The target is an HTH cro/C1-type domain-containing protein from Aerococcaceae.

Target sequence, possibly a single domain of the protein: MSVVSRLRKYKGMTQTDMANHLGISLQAYWKKEKGLTPFSDREKVVVRNFFNDEFPGITIDDIFFNDKVPKVEYINSD

Starting nanobody, numbered sequentially along the chain: QVQLVESGGGLVQAGGSLRLSCAASGRTLDGYTVGWFRQAPGKEREFVAAIIWIVGRTYYADSVKGRFTISRDNAKNTVYLQMNSLKPEDTAVYYCAAQRWGFPRLTVETADYWGQGTQVTVSS

Co-folded model of the target and the binder:
């Protein structure tokens, strides 16, 4: 399950709700959420900004590039 | 309410490995950052590792760099800490902790839920 699908479901939104928010058809949204076609750069920004209220500080990388961003951030615990 | 139960602690020789588990119940972890702290005798509880559940982003204390890996199993509502190349200074009680989304940091002060702790002892 993709990160965007988890975010959508967490906020209780349907795929139609997301499609309407992005200004695209339901079928286009469904393909993007399934990873069959990519989100555009504009769409990535819209999605990130939409979820920022619930998840302050969430980034485009968190949502769309999680497997390609370094997963490790080291914090000095001392 | 979220209940956290740790397991997998024990005695291991230096250089060895252990995997800790933290099973969560009560609700899904989608809105949480979940992680591990440890406390050695006479020391303050310190951060070890965390995972931001919904996005899967991880971060670690510098002292465990390259040796420990945090991961999740969303279906089992469980977080894991794989500990490799263990050293005597890793000896501590390890605590699972969870915080509602309040990033970038899970801290002792911000954690909302705590497990009971599991002892890890690394012999020389």
């Amino acid at each position: 399950m993709s990160v965007v699908s988890r975010l959508r479901k967490y906020k209780g939104m349907t795929q139609t709700d997301m499609a309407n928010h992005l200004g695209i058809s339901l079928q286009a949204y469904w393909k993007k959420e399934k990873g069959l076609t990519p989100f555009s750069d504009r769409e990535k920004v819209v999605v990130r900004n939409f979820f920022n209220d619930e998840f302050p500080g969430i980034t485009i990388d968190d949502i769309f590039f999680n497997d390609k961003v370094p997963k490790v951030e080291y914090i000095n615990s001392d | 309410q979220v209940q956290l139960v740790e397991s997998g602690g024990g005695l291991v020789q230096a250089g060895g490995s252990l995997r800790l588990s933290c099973a969560a119940s009560g609700r899904t972890l989608d809105g949480y950052t979940v992680g591990w702290f440890r406390q050695a005798p006479g020391k303050e509880r310190e951060f070890v590792a965390a995972i931001i559940w919904i996005v899967g982003r991880t971060y670690y204390a510098d002292s465990v760099k390259g040796r420990f890996t945090i991961s999740r199993d969303n279906a089992k509502n469980t977080v894991y800490l794989q500990m490799n190349s263990l050293k005597p200074e890793d000896t501590a009680v390890y605590y699972c902790a969870a915080q509602r989304w309040g990033f970038p940091r899970l801290t002792v002060e911000t954690a909302d839920y705590w497990g009971q702790g599991t002892q890890v002892t690394v012999s020389s």

Every structure described here, and every gain, loss or neutral effect, is a computational estimate rather than a measurement.

## Trial 1: Arg100Phe

The first substitution puts phenylalanine in place of the binder's Arg100, a CDR3 residue that only grazes target Tyr10. If Arg100Phe is made, binding is predicted to be poorer than for the starting design, which remains the parent, the best design so far. The variant cannot be placed reliably on the target. An aromatic ring might seem a natural partner for tyrosine, but the result suggests that the long, cationic side chain matters beyond that slight contact.

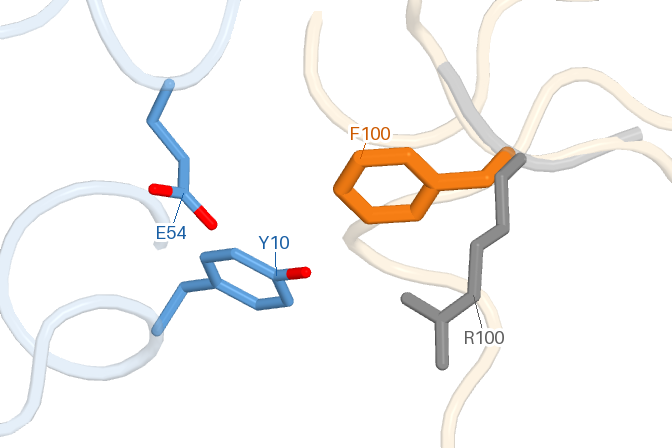
Arg100Phe, with the old side chain in gray, the new one in orange, and target Tyr10 and Glu54 in blue. Here and below, any dashes link polar atoms that lie close in one sampled model; a bond that most other predictions lack is treated as absent in the text.

## Trial 2: Arg57Gly

In CDR2, Arg57 forms a salt bridge with target Asp62, and glycine removes the side chain altogether. In a word, the predicted effect is neutral, and the parent is kept. Gly57 has no stable contact and the binder shifts, losing the packing of its Val55 on target Ile58 and framework contacts with target Glu73 and Tyr74. The salt bridge appears dispensable here, perhaps because pairing two charges barely repays the cost of desolvating them.

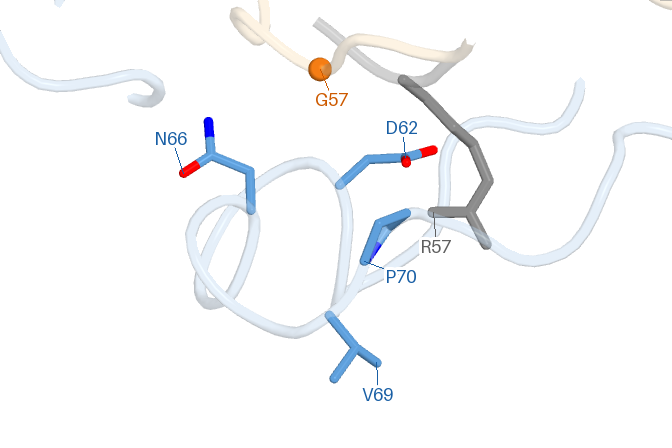
Arg57Gly, with target Asp62, Asn66, Val69 and Pro70.

## Trial 3: Thr33Val/Trp53Phe/Gly102Lys

This trial changes one residue in each CDR, none of them in steady contact with the target. In silico, the variant's affinity improves on the parent's, and it becomes the new parent.

The new side chains make no steady contacts either, but the binder settles differently. Its Asp30 gains a salt bridge with target Arg6, its framework Asn74 packs against the same arginine, and its Arg72 no longer holds a like charge nearby. Framework contacts with target Glu73 and Tyr74 are lost. Better surroundings for Arg6 may explain the gain, although this trial cannot assign it to any one substitution.

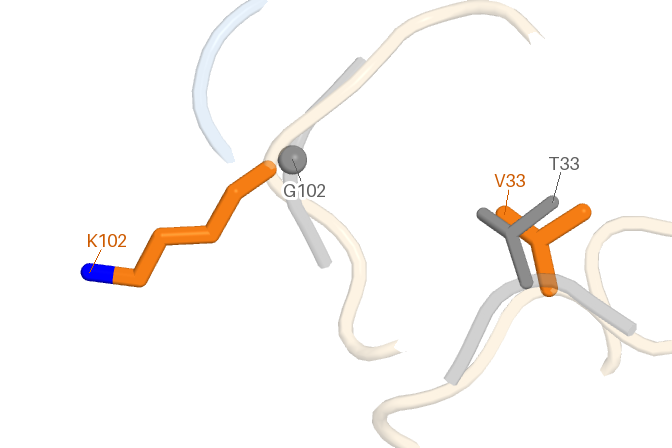
Gly102Lys and Thr33Val, with no target residue near enough to draw.

## Trial 4: Arg57Thr/Arg105Lys

Two binder arginines are replaced: Arg57, which pairs with target Asp62, and Arg105 in CDR3, which rests against target Asn76. With both substitutions, binding is expected to be poorer, so the parent stands. In the altered pose, Thr57 hydrogen-bonds to target Asn66 and Lys105 lies against target Tyr74. The lost salt bridge is an incomplete explanation, since glycine is tolerated at position 57 in the starting design. Threonine's branched shape or the change at 105 could also be responsible.

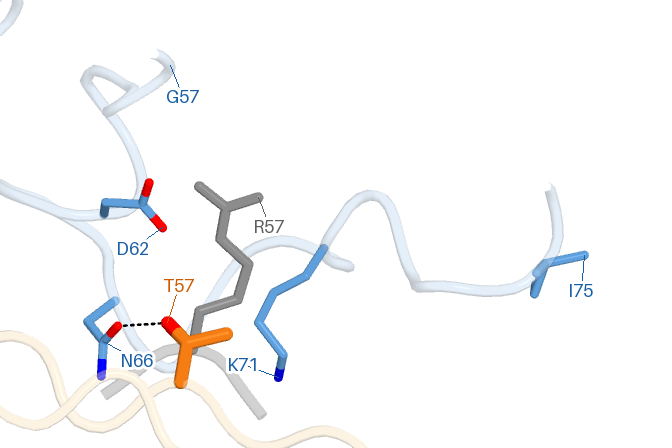
Arg57Thr, with target Gly57, Asp62, Asn66, Lys71 and Ile75.

## Trial 5: Arg100Asp

Aspartate reverses the charge of binder Arg100, which has no lasting target contact in this parent. The one-word summary of the prediction is worse, and the substitution is dropped. Asp100 also lacks a partner and the pose shifts, so direct contacts do not explain the loss. With both an aromatic and an acidic replacement disfavored, arginine may be helping to maintain the shape or charge of CDR3.

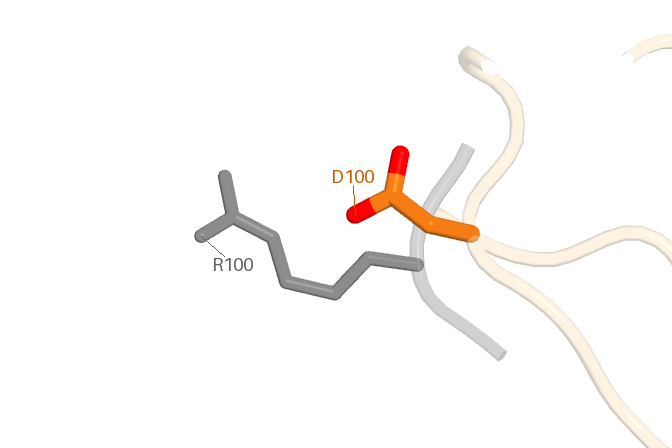
Arg100Asp, with no target residue within drawing range.

## Trial 6: Phe103Asp

Phe103, a CDR3 residue without a steady partner on the target, is exchanged for a small acidic one. The variant's computed affinity is on par with the parent's, and the change is not adopted. Asp103 makes no stable contact, while binder Ile54 loses its packing on target Tyr10 and binder Val55 its packing on target Val3. The ring seems to contribute little in this background.

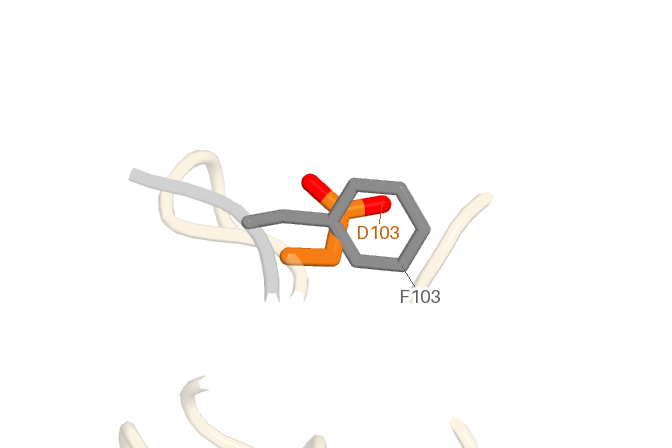
Phe103Asp, with the old binder laid onto the new pose and no target residue close enough to show.

## Trial 7: Thr28Ser/Asp30Tyr

Both substitutions fall in CDR1, where Thr28 brushes target Tyr10 and Asp30 lies against that ring while forming a salt bridge with target Arg6. If the pair is introduced, binding is predicted to weaken, and the parent is retained. No dependable pose emerges. Tyrosine cannot supply the charge that pairs with Arg6 and needs much more room, which may account for the decline, though the loss of threonine's methyl group is not tested separately.

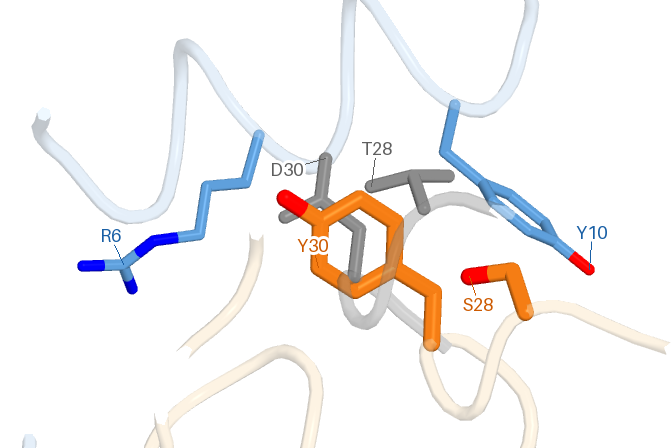
Thr28Ser/Asp30Tyr, with target Arg6 and Tyr10.

## Trial 8: Gly31Leu/Thr58Ser

Gly31 in CDR1 lightly touches target Tyr10 and Phe55, whereas Thr58 in CDR2 has no steady contact in this parent. Put in a word, the forecast for Gly31Leu/Thr58Ser is worse, and neither change is kept. The variant's position on the target is uncertain. Leucine may crowd the two aromatic rings or restrict a backbone that relies on glycine, but a contribution from Ser58 cannot be excluded.

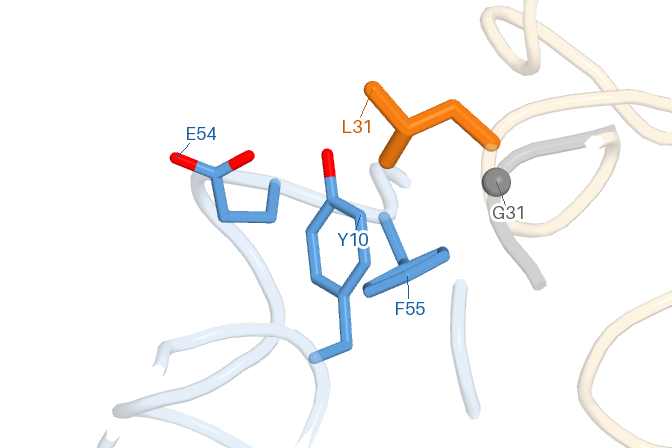
Gly31Leu, with target Tyr10, Glu54 and Phe55.

## Trial 9: Ile52Ser/Arg105Glu

Serine replaces Ile52, a CDR2 residue with no stable target contact, and glutamate replaces binder Arg105, which leans on target Asn76. Modelled affinity rises above the parent's, and both substitutions are carried forward. The binder moves, yet neither new residue engages the target steadily, so the contacts leave the gain unexplained. An indirect effect on loop shape or charge distribution is possible.

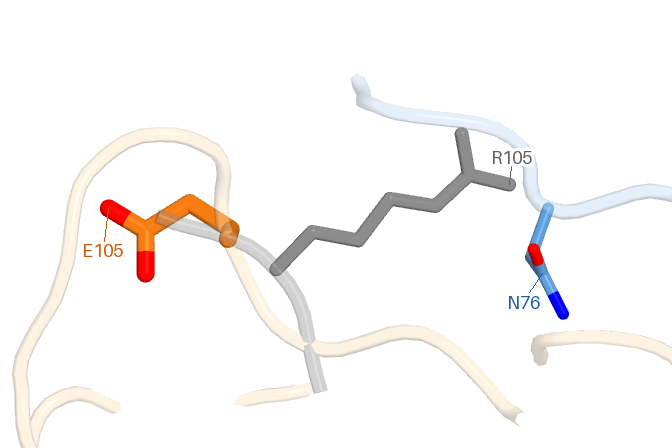
Arg105Glu, with target Asn76.

## Trial 10: Gly56Ile/Arg57Lys

Of these CDR2 neighbors, Gly56 has no steady contact, while Arg57 pairs with target Asp62 and lies against the like-charged target Lys71. If both are replaced, binding is expected to be far poorer, so the parent stays. The variant has no convincing pose. Lysine preserves the charge, whereas a branched residue in place of glycine restricts the backbone and could distort the loop. That reading is tentative, because the two changes come together.

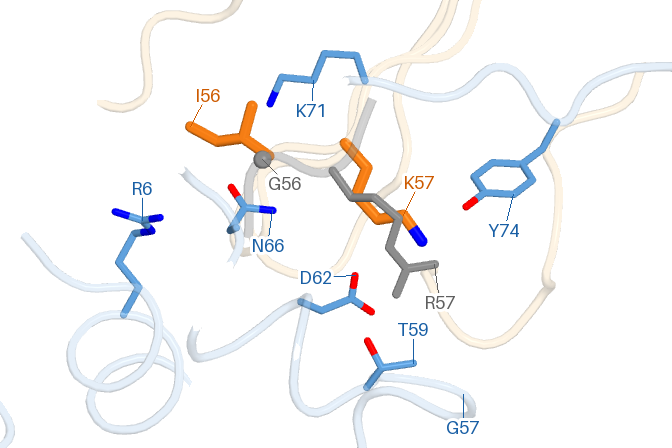
Gly56Ile/Arg57Lys, with target residues including Arg6, Asp62, Asn66 and Lys71.

## Trial 11: Phe103Asp

Phe103Asp is now made in a parent carrying Ser52 and Glu105, where the binder's phenylalanine just reaches target Pro56. The predicted result, in a word, is better, and the variant becomes the parent. Asp103 has no steady contact, but the pose adjusts and the adjacent Lys102 comes to pack against target Pro56. Removing the ring may let this part of CDR3 sit closer. The same substitution is neutral in trial 6, so its value appears to depend on the surrounding sequence.

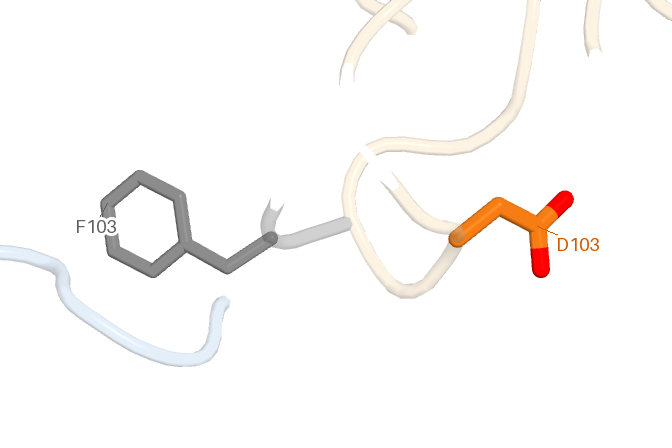
Phe103Asp, with the old binder superimposed on the new pose and no target residue near enough to draw.

## Trial 12: Trp101Leu

Leucine replaces Trp101 of CDR3, which packs against target Phe55 and Ile58 and hydrogen-bonds to the backbone of target Pro56. In silico, affinity falls far below the parent's, and tryptophan is retained. No reliable pose is found. Leucine is hydrophobic but has neither the broad face nor the NH donor of an indole, and the site probably depends on one or both.

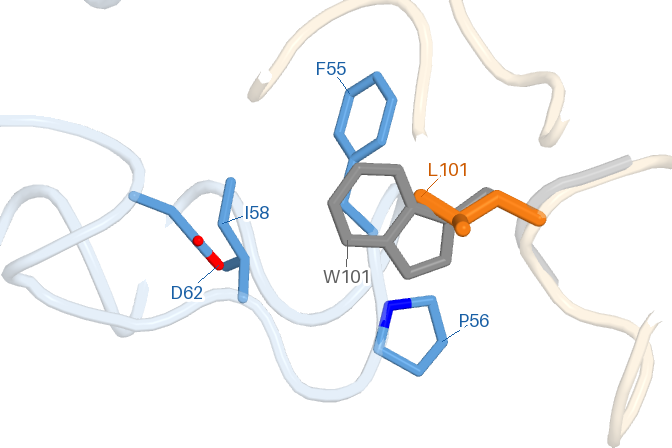
Trp101Leu laid onto the parent's pose, with target Phe55, Pro56, Ile58 and Asp62.

## Trial 13: Val55Glu

Val55 in CDR2 sits against target Ile58 and Asp62, and its backbone hydrogen-bonds to target Asn66. If glutamate takes its place, binding is predicted to be much poorer, and the parent is unchanged. The variant cannot be positioned with confidence. A carboxylate here would probably pay twice, by shedding water beside a hydrophobic isoleucine and by approaching the target's acidic Asp62.

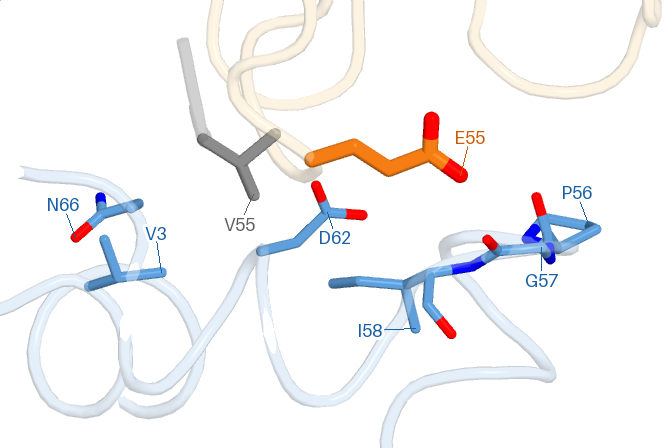
Val55Glu laid onto the parent's pose, with target residues including Val3, Ile58, Asp62 and Asn66.

## Trial 14: Ile54Leu

Ile54 in CDR2 nestles among target Arg6, Leu7, Tyr10 and Phe55, and leucine is its differently branched isomer. Neutral is the word for this prediction, so isoleucine stays. Leu54 keeps the contacts with Arg6, Leu7 and Phe55 but trades Tyr10 for target Val3. As the pose shifts, binder Thr28 takes over from Asp30 against Tyr10. The patch seems to accept either shape of an aliphatic side chain this size.

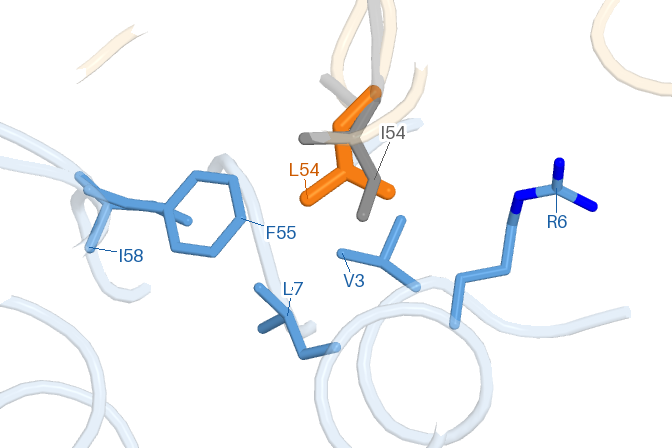
Ile54Leu, with the old binder laid onto the new pose beside target Val3, Arg6, Leu7, Phe55 and Ile58.

## Trial 15: Gln99Arg

Arginine adds a positive charge at CDR3 position 99, where glutamine has no steady target contact. The variant's computed affinity surpasses the parent's, and it takes over as parent. Arg99 makes no stable contact either, so the interface offers no direct explanation. It might support the loop or act through longer-range electrostatics.

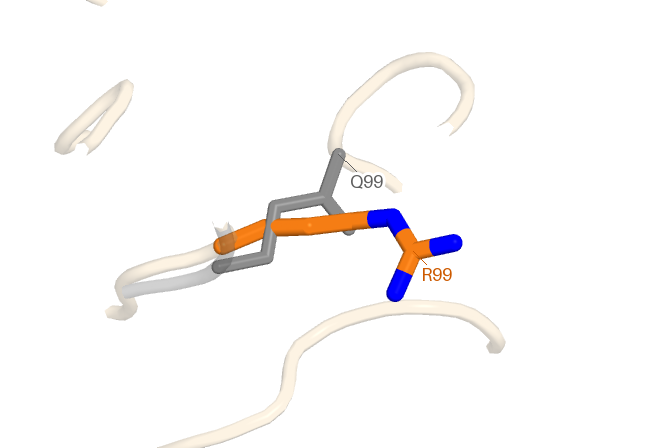
Gln99Arg, with no target residue close enough to appear.

## Trial 16: Phe53Trp

This substitution restores the original tryptophan at CDR2 position 53, where phenylalanine has no steady contact with the target. With the reversion made, binding is expected to be far poorer, and Phe53 is kept.

Trp53 finds no stable partner, but the pose changes. Binder Arg72 again approaches target Arg6, binder Asn74 loses its packing on that residue, and binder Arg57 loses a hydrogen bond to the backbone of target Gly57. This partly reverses the rearrangement in trial 3 and isolates position 53, where the smaller ring probably helps by setting how the binder sits.

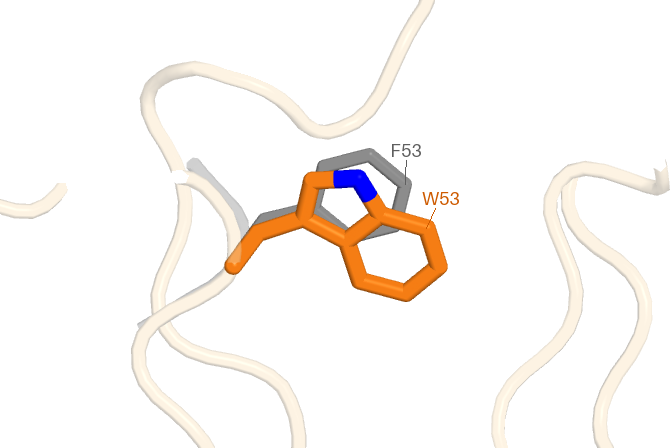
Phe53Trp, with no target residue in drawing range.

## Trial 17: Ile54Tyr/Trp101Val/Lys102Leu

All three binder residues touch the target: Ile54 at Arg6, Leu7, Tyr10 and Phe55, Trp101 at Phe55, Pro56 and Ile58, and Lys102 at Pro56 and, through a salt bridge, Glu54. In brief, the prediction is far worse, and the parent stands. No trustworthy pose results. Valine probably shares leucine's shortcomings at 101, while tyrosine may be too bulky at 54 and Leu102 cannot form an ion pair. Their shares of the loss cannot be separated.

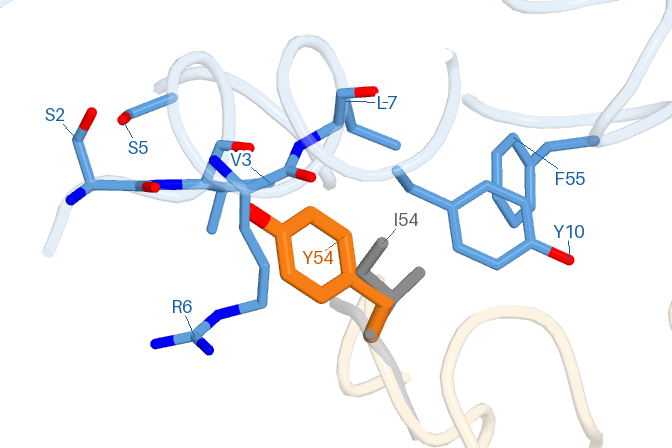
Ile54Tyr, with the variant laid onto the parent's pose near target residues including Arg6, Leu7, Tyr10 and Phe55.

## The final design

The best design is the variant from trial 15, which carries Thr33Val/Ile52Ser/Trp53Phe/Gln99Arg/Gly102Lys/Phe103Asp/Arg105Glu. It is predicted to bind far better than the starting nanobody, and its interface is modelled with moderate confidence.

Final sequence: QVQLVESGGGLVQAGGSLRLSCAASGRTLDGYVVGWFRQAPGKEREFVAAISFIVGRTYYADSVKGRFTISRDNAKNTVYLQMNSLKPEDTAVYYCAARRWKDPELTVETADYWGQGTQVTVSS

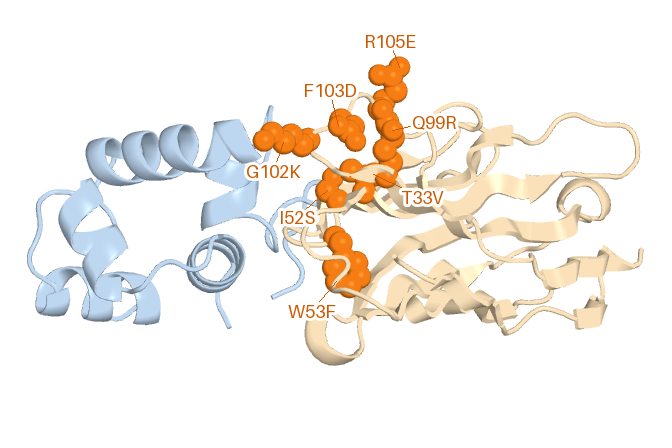
The final complex, with the target in pale blue, the binder in pale orange and the side chains that differ from the start as orange spheres.

The predictions favor a binder that covers the target's hydrophobic surface at Leu7, Tyr10, Phe55 and Ile58. On the binder, this calls for isoleucine or leucine at 54, a small nonpolar residue such as valine at 55, and tryptophan at 101, which combines broad packing with a hydrogen bond to the target's backbone. Around this core, binder Lys102 and Arg57 pair with target Glu54 and Asp62, respectively, although the latter bridge is dispensable in the starting design. Binder Asp30 rests on target Tyr10, and binder Asn74 on target Arg6.

Away from direct contact, the predictions favor phenylalanine over tryptophan at binder position 53, arginine at 99 and 100, and aspartate at 103 once Ser52 and Glu105 are present. They disfavor an acid at 55, a smaller aliphatic residue at 101, and poses that bring binder Arg72 toward target Arg6. On the weaker evidence of combined substitutions, they also discourage bulky replacements for the binder's Asp30, Gly31 and Gly56.